User: The target is the quinol monooxygenase YgiN from Pedobacter, possibly just one domain of it, and the binder is a nanobody.

Target sequence: MVTYLTIFQTNDENASRGLELIFSKLRKNTPSEPGCISYKIYTEVNNPLRSYILEIWMSQEQFEDHGEVAAANGYVKQALVFTTGPIETFQIIEK

Starting nanobody: DVQLQESGGGSVQAGGSLTLSCTASGLTSSDTLMGWYRQAPGKERELIATIWPDGATYYKDSVQGRFIITRDNTGDNTKSTVTLQMNRLKPEDTAVYYCNTDSPDSPKQTWGQGTRVTVSS

Predicted structure:
């Protein structure tokens, strides 16, 4: 079981709105992918230009397979249009 | 199926203006995002402007203040026309310009065939 946190930063509210279209597709389609345990998208209460994806997969391979689906649909390239820098992804463990 | 028809490309001298138009038909969602991308020779396709159904806009910094995107949702929600008014054109604006649609109901974007814009010094 693997857990990943991805961080998105935008420069203004309309860029965040562009990113939200991509998030709506991910939210709709990702939970049915093999091995998806949890897939949740958040924004900061006091910073609406920052967003987070917290995702839990049964295996590293299934997380990587998800990455290939997202790339094939162009989601990563589309998200980079709206973000102000690199999209940061971290594997995390519950303490 | 979504169909896109682009028009308005051509040649102009630097400082001039052009208007691009794109009519989308066969839209299945009132939430469809429309926009313009461009691709200069040897470069990747880049976003220029995006417009939401409610008229909100997003512009790439390099065109903000010079380009104006507008949208007219004629009739029902199955057709939309998007216009890109390009003012104070520069030689670096020379590219093929592509209209696109992006719908929450589809994993992929839809693209027009492109219209060429050439800005000469």
């Amino acid at each position: 079981m693997v857990t990943y946190l991805t961080i998105f930063q935008t420069n203004d509210e309309n860029a965040s709105r562009g990113l939200e279209l991509i998030f709506s597709k991910l939210r709709k389609n990702t939970p049915s992918e093999p091995g998806c345990i949890s897939y949740k998208i958040y924004t900061e209460v006091n910073n609406p230009l920052r967003s987070y994806i917290l995702e839990i997969w049964m295996s590293q391979e299934q997380f990587e397979d998800h990455g290939e689906v997202a790339a094939a649909n162009g989601y990563v390239k589309q998200a980079l249009v709206f973000t102000t820098g690199p999209i940061e992804t971290f594997q995390i463990i519950e303490k | 199926d979504v169909q896109l028809q682009e028009s308005g490309g051509g040649s102009v001298q630097a400082g001039g203006s052009l208007t691009l138009s794109c009519t989308a038909s066969g839209l299945t969602s009132s939430d469809t995002l429309m926009g313009w991308y461009r691709q200069a020779p040897g470069k990747e396709r880049e976003l220029i402007a995006t417009i939401w159904p409610d008229g909100a806009t997003y512009y790439k910094d390099s065109v903000q203040g010079r380009f104006i995107i507008t949208r007219d949702n004629t009739g029902d929600n199955t057709k939309s026309t998007v216009t890109l008014q390009m003012n104070r054109l520069k030689p670096e604006d020379t590219a093929v310009y592509y209209c696109n649609t992006d719908s929450p109901d589809s994993p992929k974007q839809t693209w027009g065939q492109g219209t060429r814009v050439t800005v000469s010094s």

Where does the nanobody sit?

Advisor: It covers a mostly helical surface, involving target residues between N11 and N29 and between A72 and T83. Numbering runs sequentially along each chain, with no antibody scheme. The target offers hydrophobic L21, V81 and F82, along with positively charged R17 and K25. The structures, and every verdict on whether a mutation helps or harms binding, come from computation rather than measurement.

User: What happens with S106→D and P107→I, both in the nanobody's CDR3?

Advisor: This mutant ranks better and becomes the incumbent. Position 106 keeps its backbone hydrogen bond to target K25. P107 only grazes the target, whereas I107 makes a backbone hydrogen bond to target Y75. Proline lacks an amide hydrogen, so replacing it plausibly enables that bond, though the two mutations share the credit. Elsewhere, binder D102 gains a hydrogen bond to target Q78, and binder W52 trades target N14 and G18 for L21.

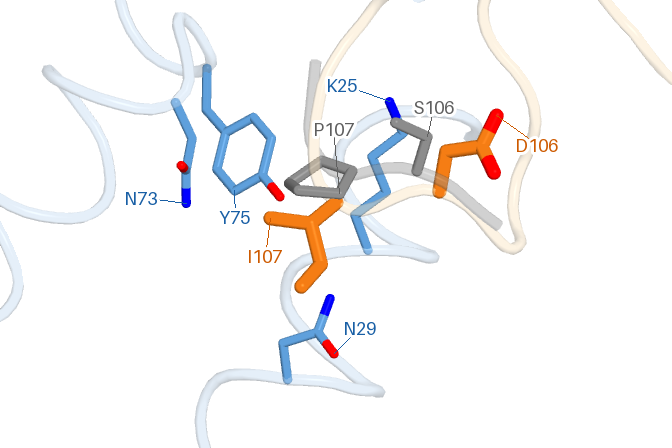
P107→I and S106→D near target K25, N73 and Y75, with old side chains gray, new ones orange and target residues blue. Each close-up shows one of several predicted models, with close polar atoms joined by dashes; the text goes by what most predictions agree on, which may be fewer bonds.

User: What about L33→N in CDR1 with Y58→E in CDR2?

Advisor: The pair underperforms in silico. Binder L33 rests against target L21, which polar N33 hardly reaches. E58 touches target N14 and hydrogen-bonds to the A15 backbone, but gives up the tyrosine's packing on A15 and F82 and brings a negative charge near target D12. Lost hydrophobic contact and repulsion could both contribute.

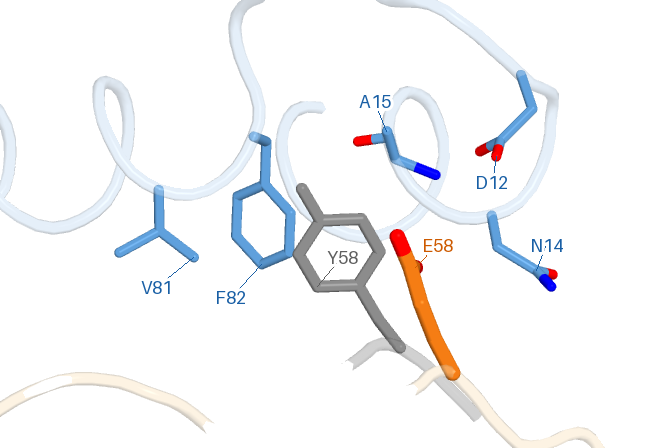
Y58→E beside target D12, N14, A15 and F82.

User: How does D54→P in CDR2 fare?

Advisor: It ranks far worse. Binder D54 forms a salt bridge with target R17, and with proline the nanobody has no reliable placement. Proline removes the charge and restricts the backbone, and either could be responsible.

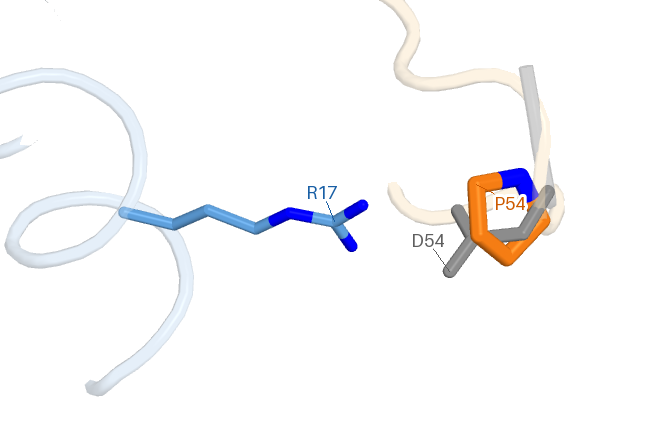
D54→P near target R17, with the mutant laid onto the earlier design's pose.

User: And P104→A in CDR3?

Advisor: That is predicted to be advantageous, and the mutant takes over as incumbent. The proline leans on target L21, while alanine only brushes L21, S24, K25 and K28. Binder D102 also loses its hydrogen bond to target Q78. The contacts don't explain the gain, though a less constrained loop might settle more comfortably.

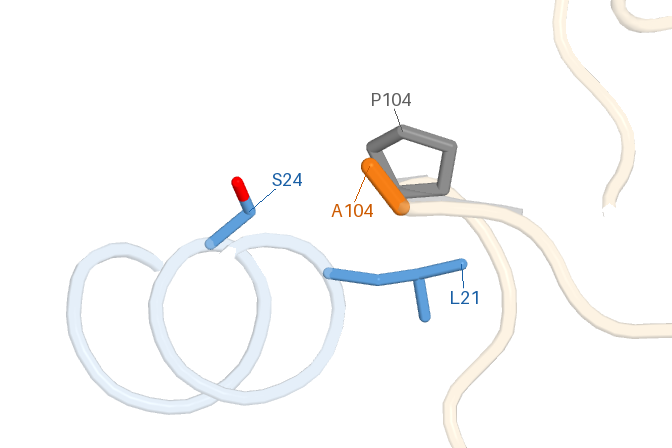
P104→A beside target L21 and S24.

User: Suppose Y59→N in CDR2 is combined with D106→S.

Advisor: The combination outperforms the incumbent in silico and replaces it, returning position 106 to its original serine. Neither residue at 59 has a lasting target contact, and 106 retains its backbone bond to target K25. The differences lie elsewhere: framework Y37 gains a hydrogen bond to target Q78, binder Y58 now packs against target D12, and binder D105 loses a salt bridge to target K28. The benefit looks indirect and can't be assigned to one mutation.

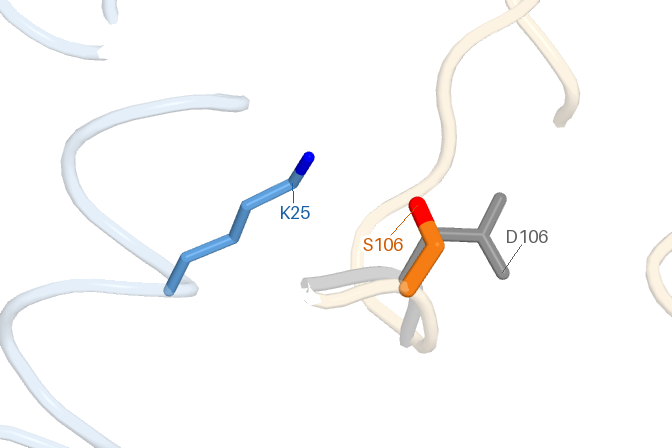
D106→S next to target K25.

User: What do W52→Q in CDR2 and I107→M do?

Advisor: Together they are predicted to be severely damaging. In the incumbent, W52 lies against target R17 and L21, and I107 bonds through its backbone to target Y75. The mutant has no trustworthy pose. Losing the broad tryptophan ring is a plausible cause, but methionine may contribute too.

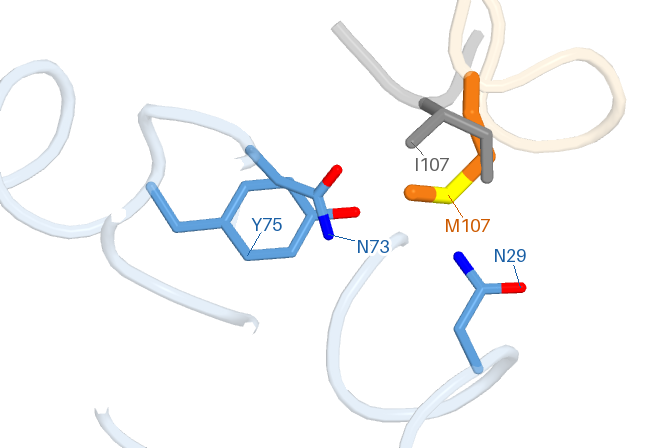
I107→M near target N29, N73 and Y75.

User: What about Y58→N alone?

Advisor: The mutant ranks far worse. Binder Y58 spreads across target D12, N14, A15 and F82, while asparagine makes only glancing contact with A15 and F82. A short polar side chain seems unable to cover the surface that the ring does.

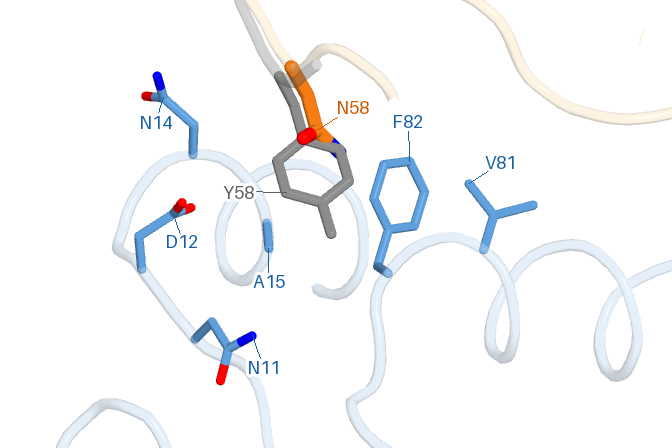
Y58→N among target D12, N14, A15 and F82.

User: How does L33→I compare?

Advisor: It underperforms in silico. Isoleucine still packs on target L21, but the surroundings rearrange. Binder W52 leaves L21 for target N14 and G18, binder D31 loses its salt bridge to target R17, and the bond from Y37 to target Q78 disappears. A new salt bridge from framework E44 to target K77 evidently doesn't compensate. Branching closer to the backbone may unsettle the neighbors, so shape appears to matter alongside hydrophobicity.

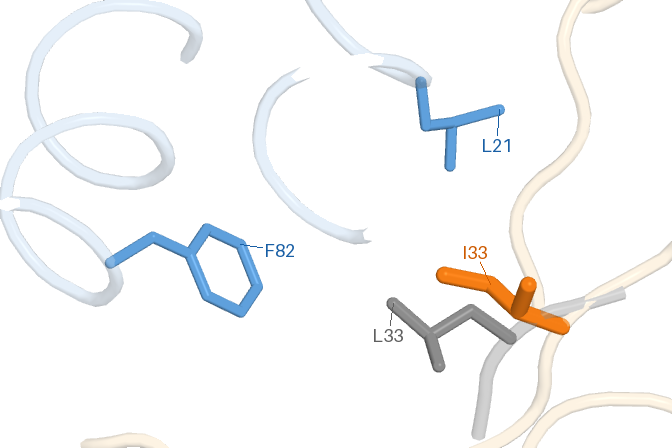
L33→I beside target L21 and F82.

User: Take D102→T with K108→R, both in CDR3.

Advisor: The predicted damage is large. Binder D102 packs on target L21 and pairs with K25, while binder K108 lies against target N73. With both changed, no dependable pose emerges. Threonine cannot make the salt bridge and arginine keeps the lysine's charge, so 102 is the likelier cause, although the pair doesn't isolate it.

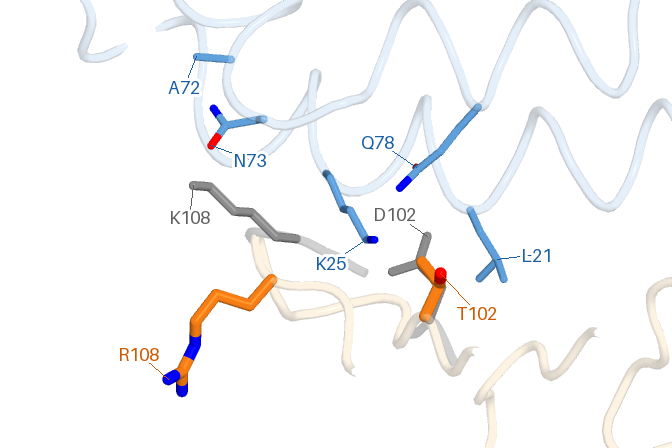
D102→T and K108→R near target L21, K25, N73 and Q78.

User: What comes of T57→N in CDR2 with S106→Q?

Advisor: They are predicted to be tolerated, ranking about level with the incumbent, which stays. Binder 57 keeps its backbone hydrogen bond to target N14, as does 106 to target K25. Such bonds don't require a particular side chain, which probably explains why these neutral polar replacements fit.

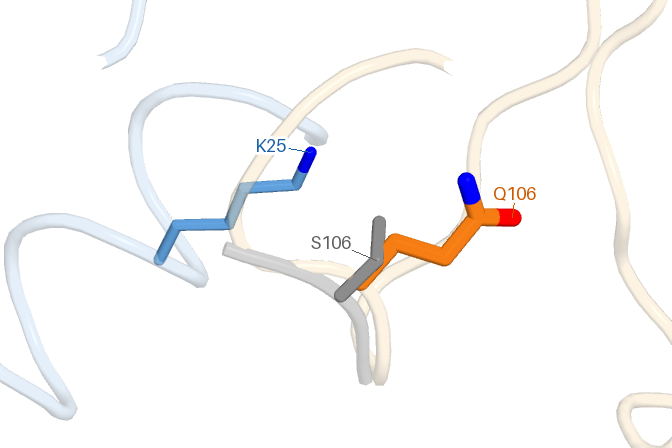
S106→Q next to target K25.

User: And W52→Q paired with S106→D?

Advisor: This mutant ranks worse. The nanobody adopts a different pose, in which Q52 merely skims target R17 and E20, without the tryptophan's packing on R17 and L21. D106 exchanges the backbone bond for a salt bridge with target K25. Since earlier incumbents carry D106 and both Q52 mutants fall behind, suspicion rests mainly on losing the ring.

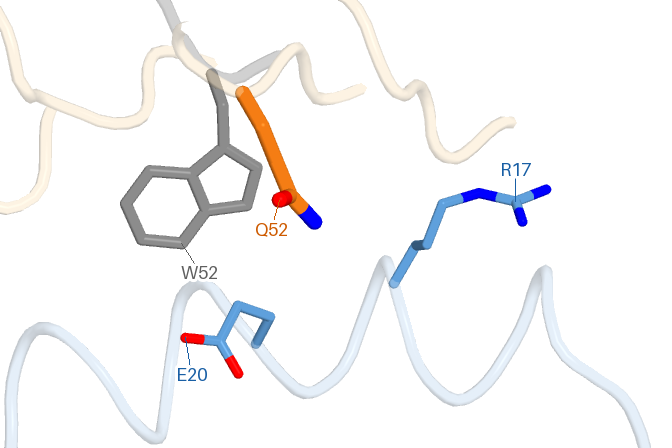
W52→Q near target R17 and E20, with the old binder laid onto the new pose.

User: How about Y58→D with I107→L?

Advisor: They underperform by a wide margin in silico. D58 holds no stable target contact, abandoning the patch that tyrosine covers, and binder Y37 loses its bond to target Q78. L107 preserves the backbone bond to target Y75 and adds packing on N73. That points to position 58, in line with the result for similarly small asparagine.

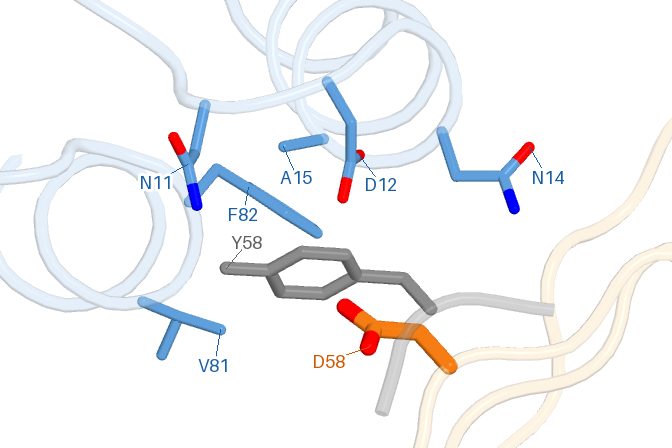
Y58→D among target D12, N14, A15 and F82.

User: What does Y58→L do?

Advisor: It ranks worse, though less drastically than asparagine. Leucine maintains the packing on target A15 and F82 but no longer reaches D12 and N14. A hydrophobic side chain apparently does part of the job, while the larger tyrosine spans the whole patch.

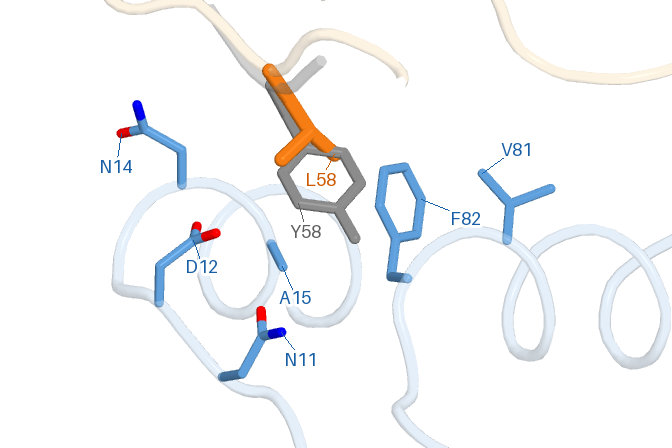
Y58→L among target D12, N14, A15 and F82.

User: What if D54→E and D102→L come together?

Advisor: The mutant ranks far below the incumbent. The two aspartates pair with target R17 and K25 respectively, and without them the nanobody cannot be placed with confidence. Glutamate keeps the charge but lengthens its reach, while leucine might suit target L21 but cannot pair with K25. Both mutants lacking D102 fare badly, yet each carries a second mutation.

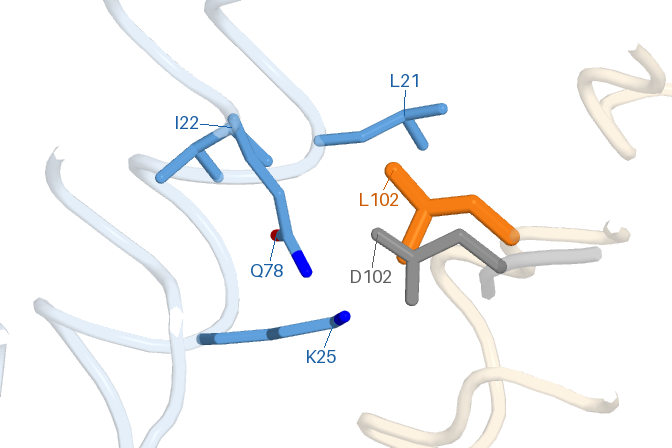
D102→L near target L21, K25 and Q78.

User: And W52→F with I107→D?

Advisor: The pair is predicted to be damaging. F52 keeps contact with target R17 and picks up N14 and G18, but leaves L21. D107 swaps the backbone bond to target Y75 for a salt bridge with K28 and a hydrogen bond to N29. Binder D31, Y37 and K108 lose their contacts with target R17, Q78 and N73 respectively. The new interactions seem not to repay these losses, and either mutation could be responsible.

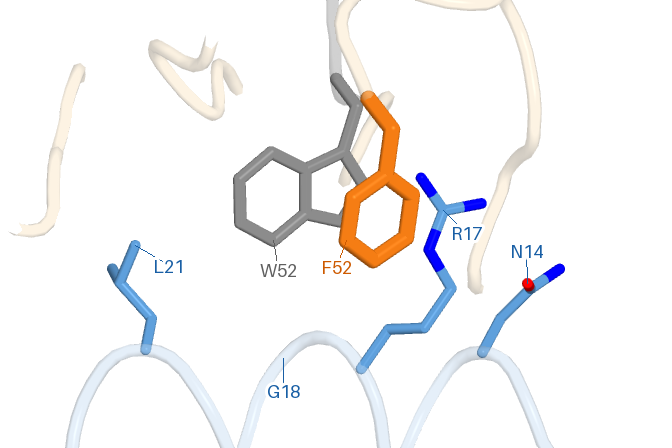
W52→F beside target N14, R17, G18 and L21.

User: How does Y58→K turn out?

Advisor: It falls far behind the incumbent in silico. Lysine scarcely touches target N11 and A15, and the tyrosine's packing is gone. Although target D12 offers an opposite charge nearby, no salt bridge appears. This patch seems to reward broad packing more than charge.

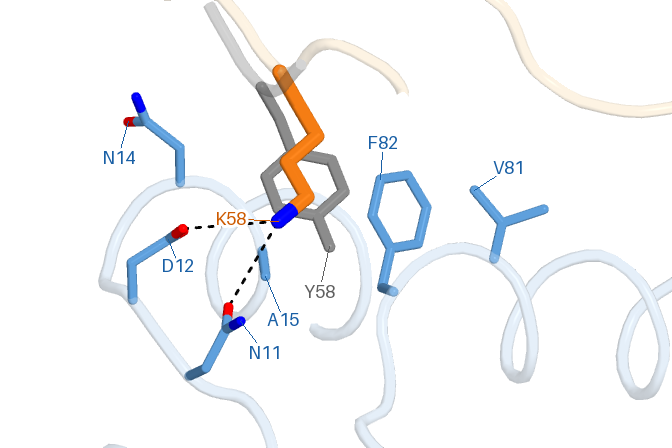
Y58→K among target N11, D12, A15 and F82.

User: What about S106→R?

Advisor: Arginine ranks far worse. The pose shifts, and position 106 loses its backbone bond to target K25 without finding another lasting contact. Binder D31 separates from target R17, and both Y37 and Q109 lose their hydrogen bonds to target Q78. Serine, aspartate and glutamine can all hold the backbone bond, so a bulky positive group near K25 is the likely problem.

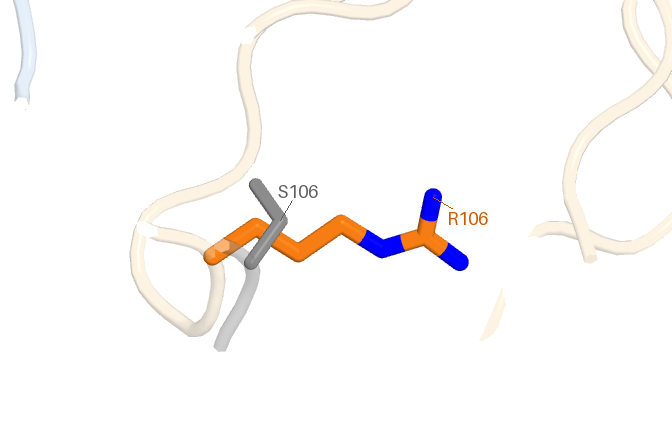
S106→R, with the old binder laid onto the new pose and no target residue close enough to be drawn.

User: Which design comes out on top overall?

Advisor: The incumbent carrying Y59→N, P104→A and P107→I, with serine restored at 106. It ranks far better than the starting nanobody, and its interface is predicted with confidence.

Final nanobody: DVQLQESGGGSVQAGGSLTLSCTASGLTSSDTLMGWYRQAPGKERELIATIWPDGATYNKDSVQGRFIITRDNTGDNTKSTVTLQMNRLKPEDTAVYYCNTDSADSIKQTWGQGTRVTVSS

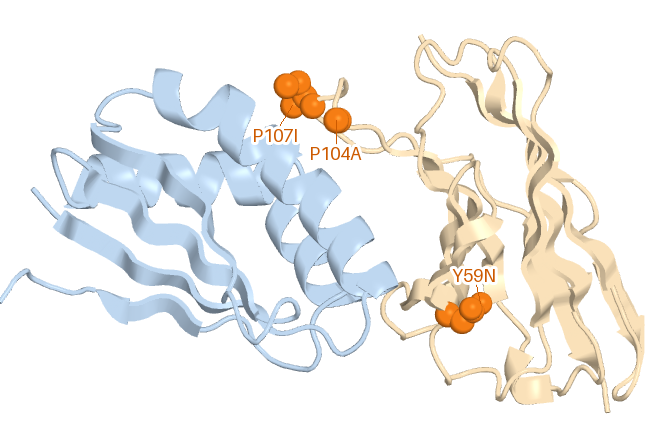
The whole final complex, with the target pale blue, the binder pale orange and side chains that differ from the start shown as orange spheres.

User: So what does this target want from a binder?

Advisor: The predictions favor broad, well-fitted packing flanked by acidic residues. Binder 58 does best as tyrosine, covering target D12, N14, A15 and F82. Leucine at 33 and tryptophan at 52 meet target L21, with the tryptophan also lying against R17. Aspartates at 31 and 54 pair with target R17, and one at 102 pairs with K25. The evidence for W52 and D102 comes only from double mutants, and D31 is never varied.

Around that core, the favored design hydrogen-bonds to target Q78 through Y37 and Q109, and uses the backbone at 57, 103, 106 and 107 to reach target N14, K25 and Y75. Neutral polar side chains suit 57 and 106, while CDR3 does better with alanine at 104 and, probably, isoleucine at 107 than with the original prolines.

The predictions argue against proline at 54, isoleucine at 33, smaller or charged residues at 58, and arginine at 106. They also suggest keeping the large ring at 52 and the negative charge at 102.